An isoleucine on a helix of acyl carrier protein from Enterobacteriaceae lies in the middle of the site explored here, its nonpolar side chain flanked by acidic residues. The binder is a 117-residue nanobody. All structures and effects on binding are computed predictions, not laboratory measurements.

Target sequence: MNTLKNILNDVFGISLSDIKDSSTLEELGLDSISIIEYQIETERAFNLKQGSLSFTNQDNFTSIMGKIKGVKNE

Starting nanobody: EVQLVESGGGLVQPGGSLRLSCAASGGTLSSGNVGWFRQAPGKEREFVAAIFFRYDYLAYADSVKGRFTISADNSKNTAYLQMNSLKPEDTAVYYCAKQVRVTQYDWGQGTLVTVSS

Predicted structure:
């Protein structure tokens, strides 16, 4: 959870105080290009193969953590 | 601020091909992510393709995968969109954009692509 929020702050400059656990990527202000960049940075932070995740603008931190666990278990 | 100029649009029959160019000046194109977007009349602007230079990664919208190819020639400071197997649904004004920061882009003026018999 904290790793995901830190990437948003470090890479995109999104204030940690503006991040709610239920916020979607769209609500946080990410667009198509930024969502893909966030996906790549998340893959790197969790040591996943590039392109193994599939983020959408409707994802939030809960759904993203589920996707990460799904890739690691496969 | 980087100035972007698109070219290569025009009228083409279904099944045809076009290659769009996006020439950059006033800055280096590869210093940020570069994308192609399009907007059909009465619709929102939609993502088509992007180059993520830092990651050596190319991304495509599902609607264009297998038909469109994004590329860049950094020596010419230019990005390209090769569009094959064009369909009437591809009719739109195509925009090149270079990302400055999250949701902030330098945009070109656009080039019209019309796919019609």
């Amino acid at each position: 959870m904290n790793t995901l929020k830190n990437i948003l702050n470090d890479v995109f400059g999104i204030s940690l105080s503006d991040i709610k656990d239920s916020s979607t990527l769209e609500e946080l202000g990410l667009d198509s290009i930024s969502i893909i960049e966030y996906q790549i940075e998340t893959e790197r932070a969790f040591n996943l193969k590039q392109g193994s995740l599939s983020f959408t603008n409707q994802d939030n931190f809960t759904s993203i953590m589920g996707k990460i666990k799904g890739v690691k278990n496969e | 601020e980087v100035q972007l100029v698109e070219s290569g649009g025009g009228l083409v029959q279904p099944g045809g091909s076009l290659r769009l160019s996006c020439a950059a000046s006033g800055g280096t194109l590869s210093s940020g992510n570069v994308g192609w977007f399009r907007q059909a009349p009465g619709k929102e602007r939609e993502f088509v393709a992007a180059i993520f230079f830092r990651y050596d990664y190319l991304a495509y919208a599902d609607s264009v995968k297998g038909r469109f190819t994004i590329s860049a020639d950094n020596s010419k400071n230019t990005a390209y969109l090769q569009m094959n197997s064009l369909k009437p649904e591809d009719t739109a004004v195509y925009y090149c954009a270079k990302q400055v920061r999250v949701t902030q882009y330098d945009w070109g003026q656009g080039t019209l692509v019309t796919v019609s018999s």

Numbering runs sequentially along each chain, with no antibody scheme. The isoleucine is target I33, initially surrounded by binder N33, F37, F47, A50, F52 and Y105. Of the binding loops, CDR2 covers the target's helix from I33 to R44, while CDR3 reaches target F12, D31 and S34. Each step makes substitutions in the binder and is compared with the baseline, the best design so far.

## Step 1: CDR1 and CDR3

What does S31T/T103N do to the starting design?

Result: Predicted binding is essentially unchanged. Position 31 has no steady target contact either way. T103 rests against target D31, whereas N103 hydrogen-bonds to D31 through its own backbone and to the backbone of target G29. New hydrogen bonds need not help, since they replace bonds to water.

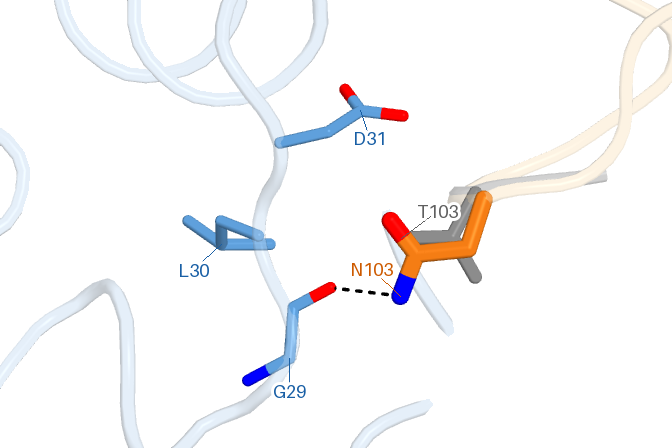
T103N beside target G29, L30 and D31, with the old side chain gray, the new one orange and target residues blue. Dashes in these pictures mark polar contacts in a single prediction; the discussion ignores those that don't recur across predictions.

## Step 2: CDR2

What happens when F52P/Y57L replaces two aromatic residues?

Result: The predicted loss is large, and no reliable binding pose emerges. In the baseline, F52 covers target I33, I36 and E37, and Y57 meets I36, I40 and Q50. Removing both rings probably uncovers much of this helix face, though their roles cannot be separated here.

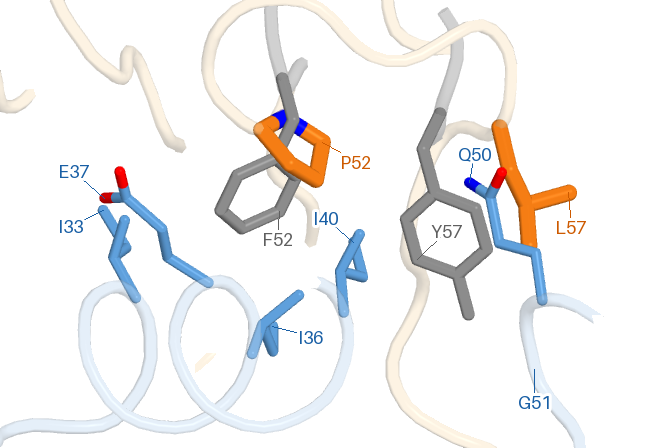
F52P/Y57L with target I33, I36, E37, I40 and Q50.

## Step 3: CDR1 and CDR2

How does the design respond to G32S/R54K?

Result: A predicted gain makes this the new baseline. K54 keeps arginine's salt bridge to target E41, and binder position 32 still makes no steady contact. Elsewhere, binder V102 now touches target L30. These contacts do not reveal which substitution helps.

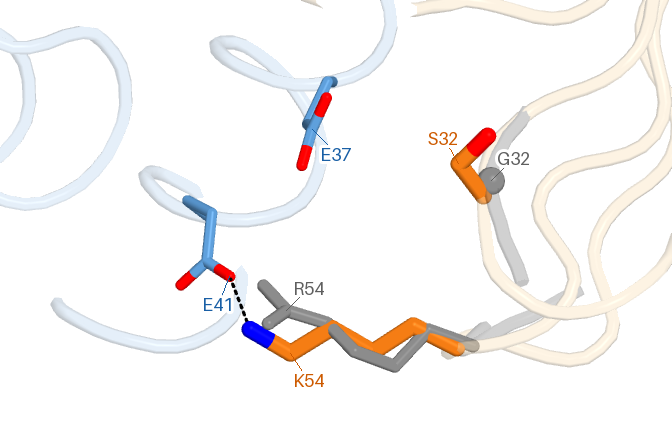
G32S/R54K with target E37 and E41.

## Step 4: CDR2

What follows from F52H, one ring for another?

Result: This brings a large predicted loss, with no dependable pose. Histidine is smaller and more polar than phenylalanine, so it likely makes a poor cover for target I33 and I36. As a lone substitution, it shows that position 52 matters in itself.

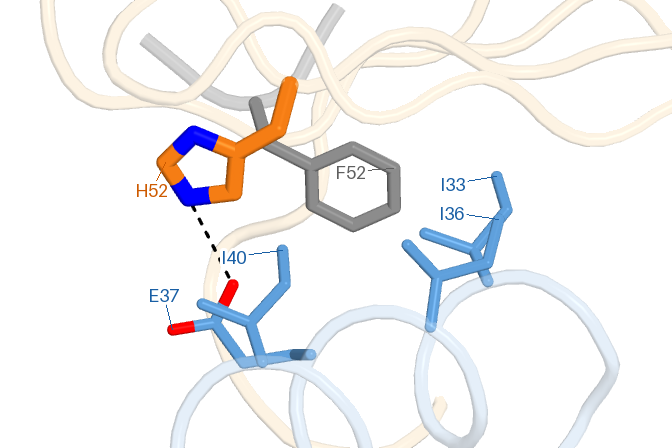
F52H with target I33, I36, E37 and I40.

## Step 5: CDR2 and CDR3

How does F52Y/Y105I fare?

Result: The model predicts a large loss. Y52 retains phenylalanine's contacts and adds a hydrogen bond to the backbone of target I33. I105 touches target D31 but lacks tyrosine's hydrogen bond to it and contact with I33. Binder A50 also leaves I33. Position 105 is a plausible cause, though neither substitution is isolated.

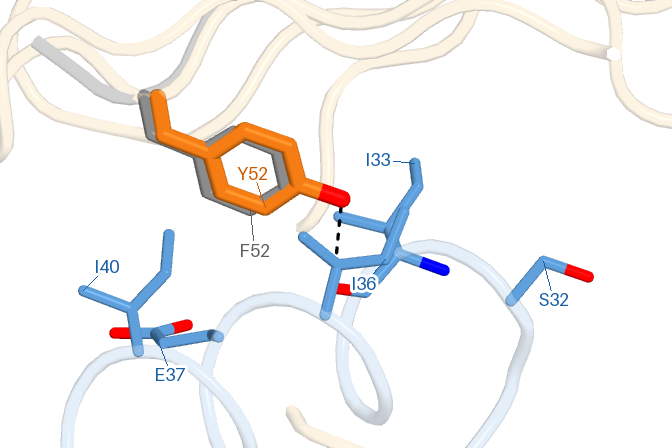
F52Y with target S32, I33, I36, E37 and I40.

## Step 6: CDR2 and CDR3

What comes of the bulkier side chains in A50T/Q99F?

Result: A large predicted loss follows. T50 still meets target I33, but F99 only grazes target S34 and cannot form glutamine's hydrogen bond to it. Binder N33, V102 and T103 lose packing too, suggesting that added bulk disturbs the fit.

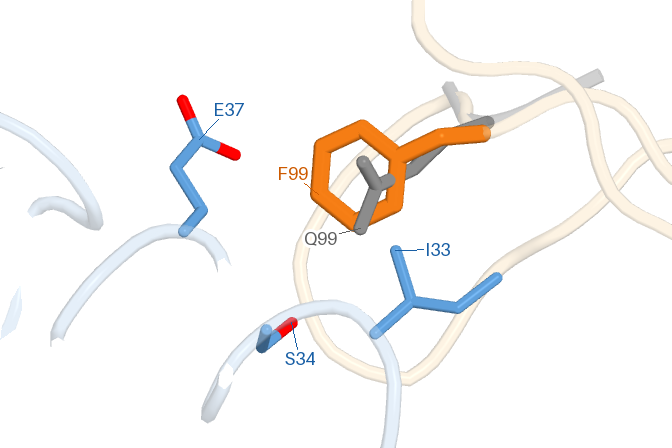
Q99F with target I33, S34 and E37.

## Step 7: CDR1 and CDR3

What is the effect of N33D/T103N?

Result: The pair gives a predicted loss. Binder N33 touches target I33 and hydrogen-bonds to E37, whereas D33 puts a negative charge beside that glutamate. N103 bonds to target G29, D31 and S34, while binder Q99 loses its bond to S34. Charge repulsion is the likelier cause, since the earlier T103N variant held level.

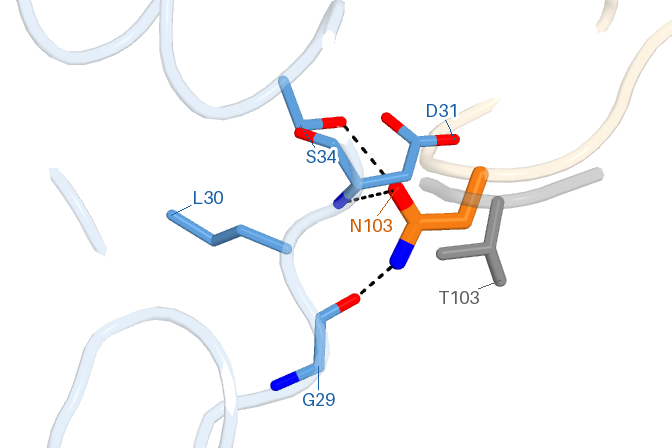
T103N with target G29, L30, D31 and S34.

## Step 8: CDR3

What does T103S/Q104E change?

Result: There is no clear predicted gain or loss, and the baseline stays. S103 remains against target D31 and adds hydrogen bonds to the G29 and D31 backbone. Position 104 has no steady contact either way, which may explain why its new charge is tolerated.

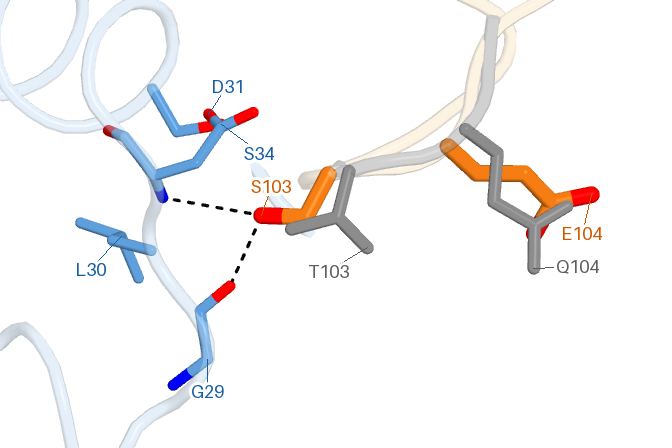
T103S/Q104E with target G29, L30, D31 and S34.

## Step 9: CDR2 and CDR3

How does Y57V/T103N compare with the baseline?

Result: It yields a predicted gain, and both substitutions are carried forward. V57 gives up target I36 but keeps I40 and Q50, while binder F52 extends to I40. N103 adds hydrogen bonds with target G29 and D31, and binder V102 reaches S34. The smaller valine may let F52 settle against the helix, though the credit could be shared.

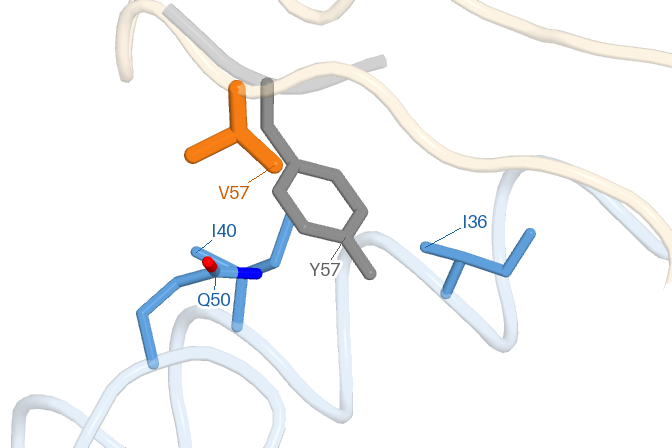
Y57V with target I36, I40 and Q50.

## Step 10: CDR2 and CDR3

What happens with F52N/Y105L?

Result: The predicted loss is large, and the model finds no trustworthy pose. Both original rings touch target I33. Asparagine is short and polar, and leucine lacks a broad flat face, so the pair probably leaves that isoleucine poorly enclosed.

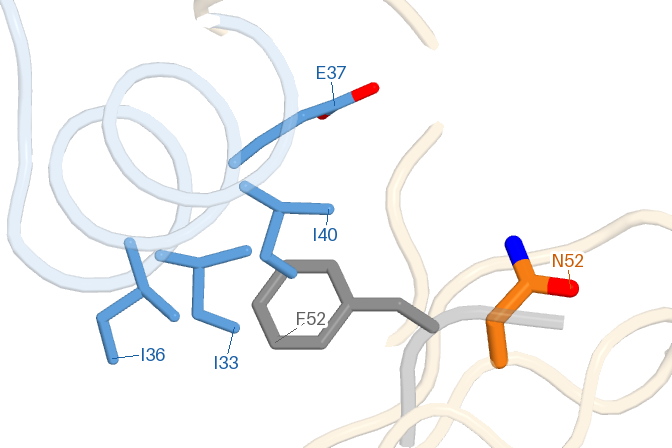
F52N laid onto the earlier design's pose, with target I33, I36, E37 and I40.

## Step 11: CDR2 and CDR3

What does exchanging two tyrosines in Y55M/Y105T do?

Result: It produces a large predicted loss. M55 lies along target E37, I40 and E41 but lacks tyrosine's hydrogen bonds to the glutamates. T105 still bonds to target D31, yet no longer packs against it or I33. Binder N33 and F47 also leave I33. Either substitution could be responsible.

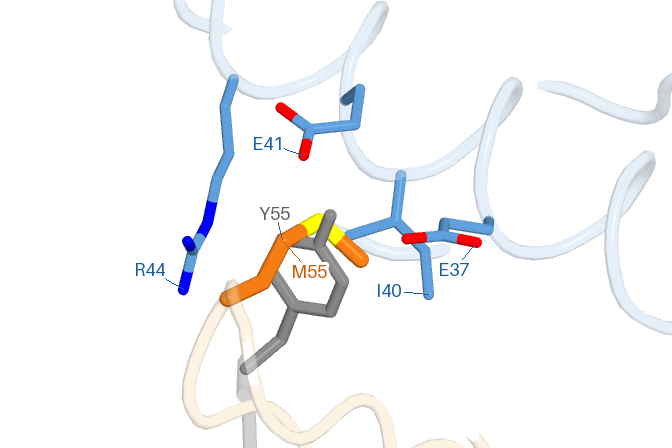
Y55M with target E37, I40, E41 and R44.

## Step 12: CDR2

How does the positive charge of Y55R fare?

Result: The outcome is a large predicted loss. R55 forms salt bridges with target E37 and E41 but loses tyrosine's packing against I40 and R44, and binder N33 and A50 come away from target I33. Charge pairing apparently cannot replace a ring that combines packing with hydrogen bonding.

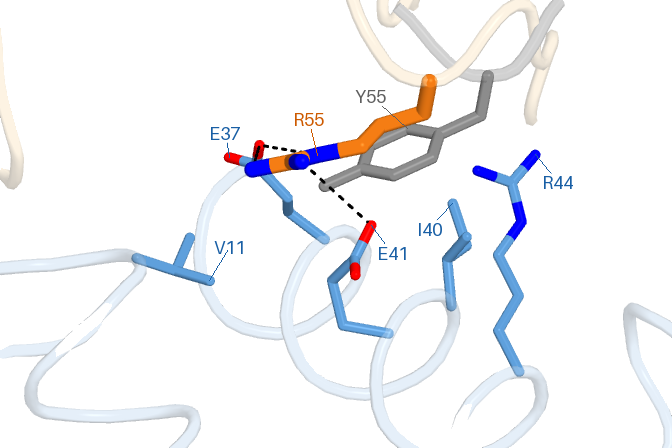
Y55R with target E37, I40, E41 and R44.

## Step 13: CDR3

What does a lysine bring in Y105K?

Result: A loss is predicted. K105 makes a salt bridge with target D31 and still touches I33, but binder F47 and A50 lose their hold on I33. The flexible chain may support the surrounding cluster less well than a rigid ring.

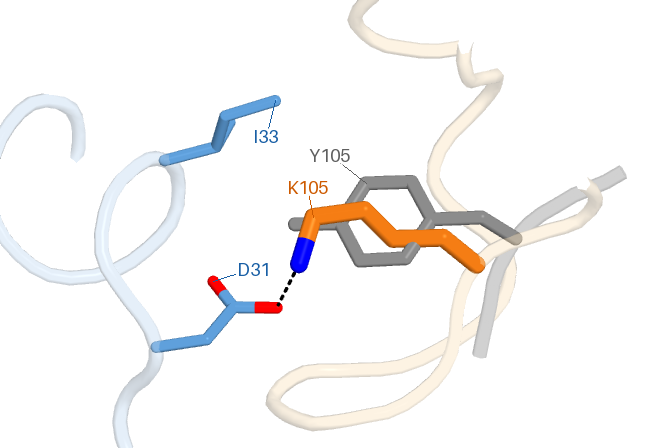
Y105K with target D31 and I33.

## Step 14: CDR2 and CDR3

What follows from F52P/Y105L?

Result: This variant shows a large predicted loss, with no credible pose. Proline cannot match phenylalanine's reach from target I33 to I40 and may distort the loop. Leucine removes the ring beside target D31 and I33. Their separate effects remain unknown.

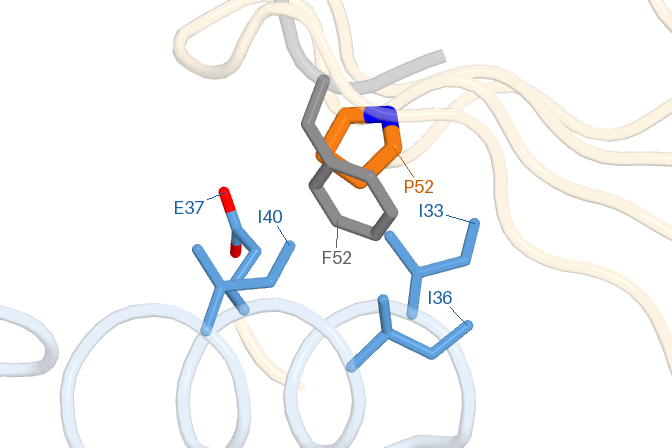
F52P with target I33, I36, E37 and I40.

## Step 15: CDR3

How does the design take the smaller side chain of Y105V?

Result: The predicted loss is large. V105 touches target D31 but loses the hydrogen bond and does not reach I33. The pose shifts, and binder N33 and F47 also leave I33. Valine seems too small to complete the enclosure.

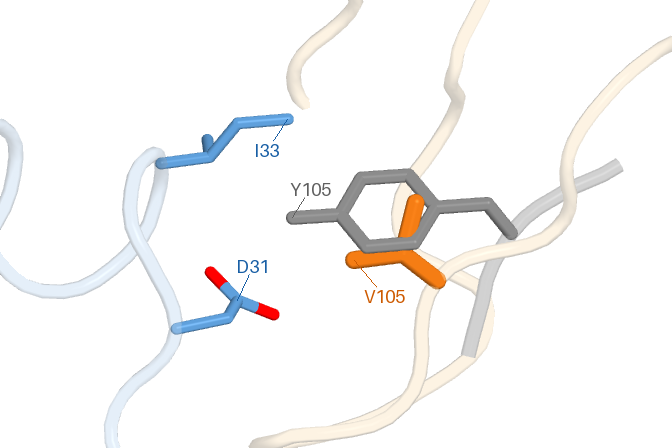
Y105V with target D31 and I33.

## Step 16: CDR3

What does shortening a side chain with Q99N do?

Result: One carbon less brings a large predicted loss. N99 merely brushes target I33 and loses the hydrogen bond to S34. Binder N103 bonds to S34 instead but gives up its backbone bond to D31, while V102 leaves target L30 and S34. Glutamine's length appears to hold CDR3 in place.

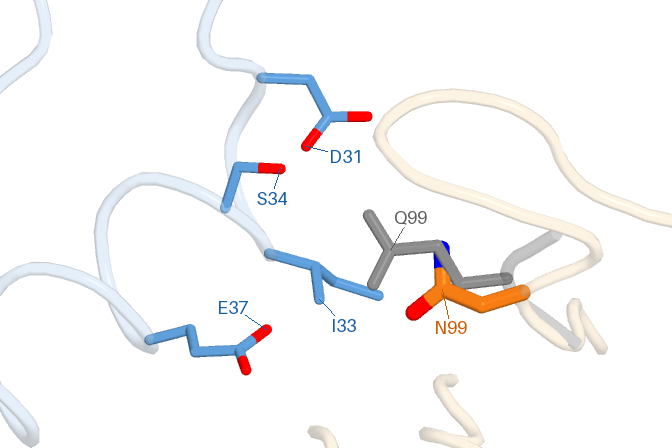
Q99N with target D31, I33, S34 and E37.

## Step 17: CDR3

What happens when Y105F removes a hydroxyl group?

Result: The model predicts a gain, and F105 joins the baseline. The ring still lies against target D31 and I33. Its hydrogen bond to D31 disappears, but binder Q99 now supplies one, while V102 leaves target S34. The ring, more than the hydroxyl, seems to be what this position needs.

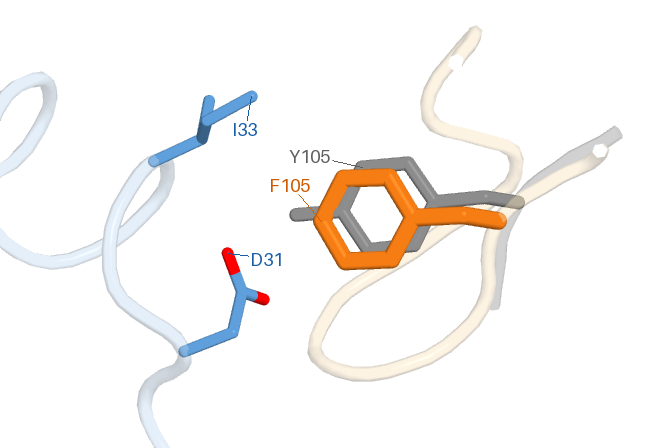
Y105F with target D31 and I33.

## Step 18: CDR2 and CDR3

How does F52I/F105N compare?

Result: It gives a large predicted loss. I52 keeps target I36, E37 and I40 but misses I33. N105 hydrogen-bonds to target D31 without the ring's packing. Binder F47 and A50 leave I33 as well, again suggesting that a polar bond cannot make up for uncovering it.

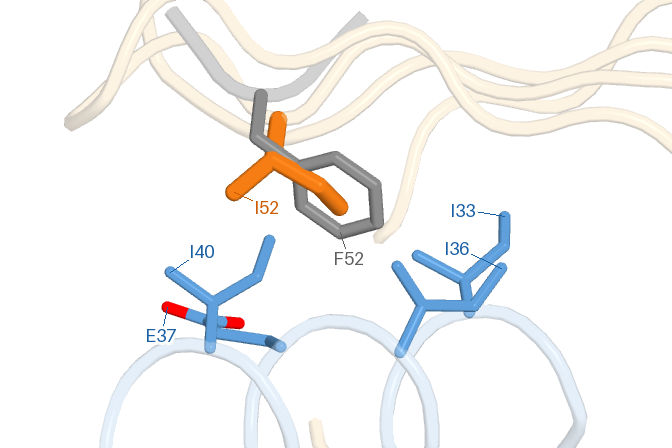
F52I with target I33, I36, E37 and I40.

## What the target wants

The best design is the one from step 17. It carries G32S/R54K/Y57V/T103N/Y105F and shows a large predicted gain over the start, with a confidently modelled interface.

Final nanobody: EVQLVESGGGLVQPGGSLRLSCAASGGTLSSSNVGWFRQAPGKEREFVAAIFFKYDVLAYADSVKGRFTISADNSKNTAYLQMNSLKPEDTAVYYCAKQVRVNQFDWGQGTLVTVSS

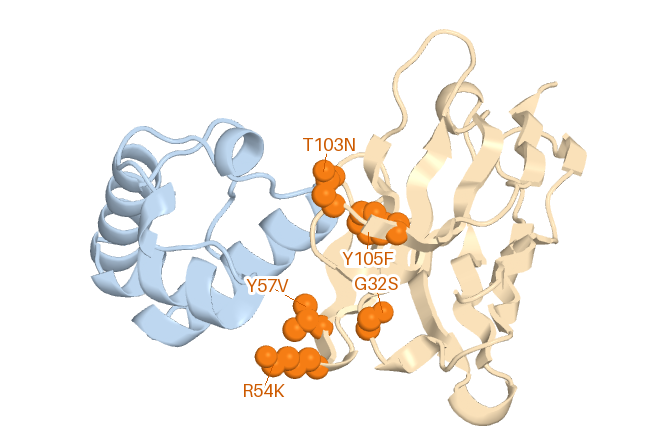
The final complex, with the target pale blue, the binder pale orange and side chains that differ from the start as orange spheres.

Above all, the predictions favor enclosing target I33, with phenylalanines at binder positions 52 and 105 supported by N33, F37, F47 and A50. Along the helix, they favor tyrosine at binder 55 for packing and hydrogen bonds to target E37 and E41, and a positive side chain at 54 facing E41. Valine at 57 suffices beside target I40. In CDR3, they favor glutamine at 99 to reach target D31 and S34, while 103 accepts several small polar residues.

The predictions argue against replacing the rings at binder 52, 55 and 105 with smaller or flexible side chains, shortening Q99, or placing a negative charge near target E37. Although the site is acidic, new salt bridges do not improve predicted binding when they cost packing around target I33.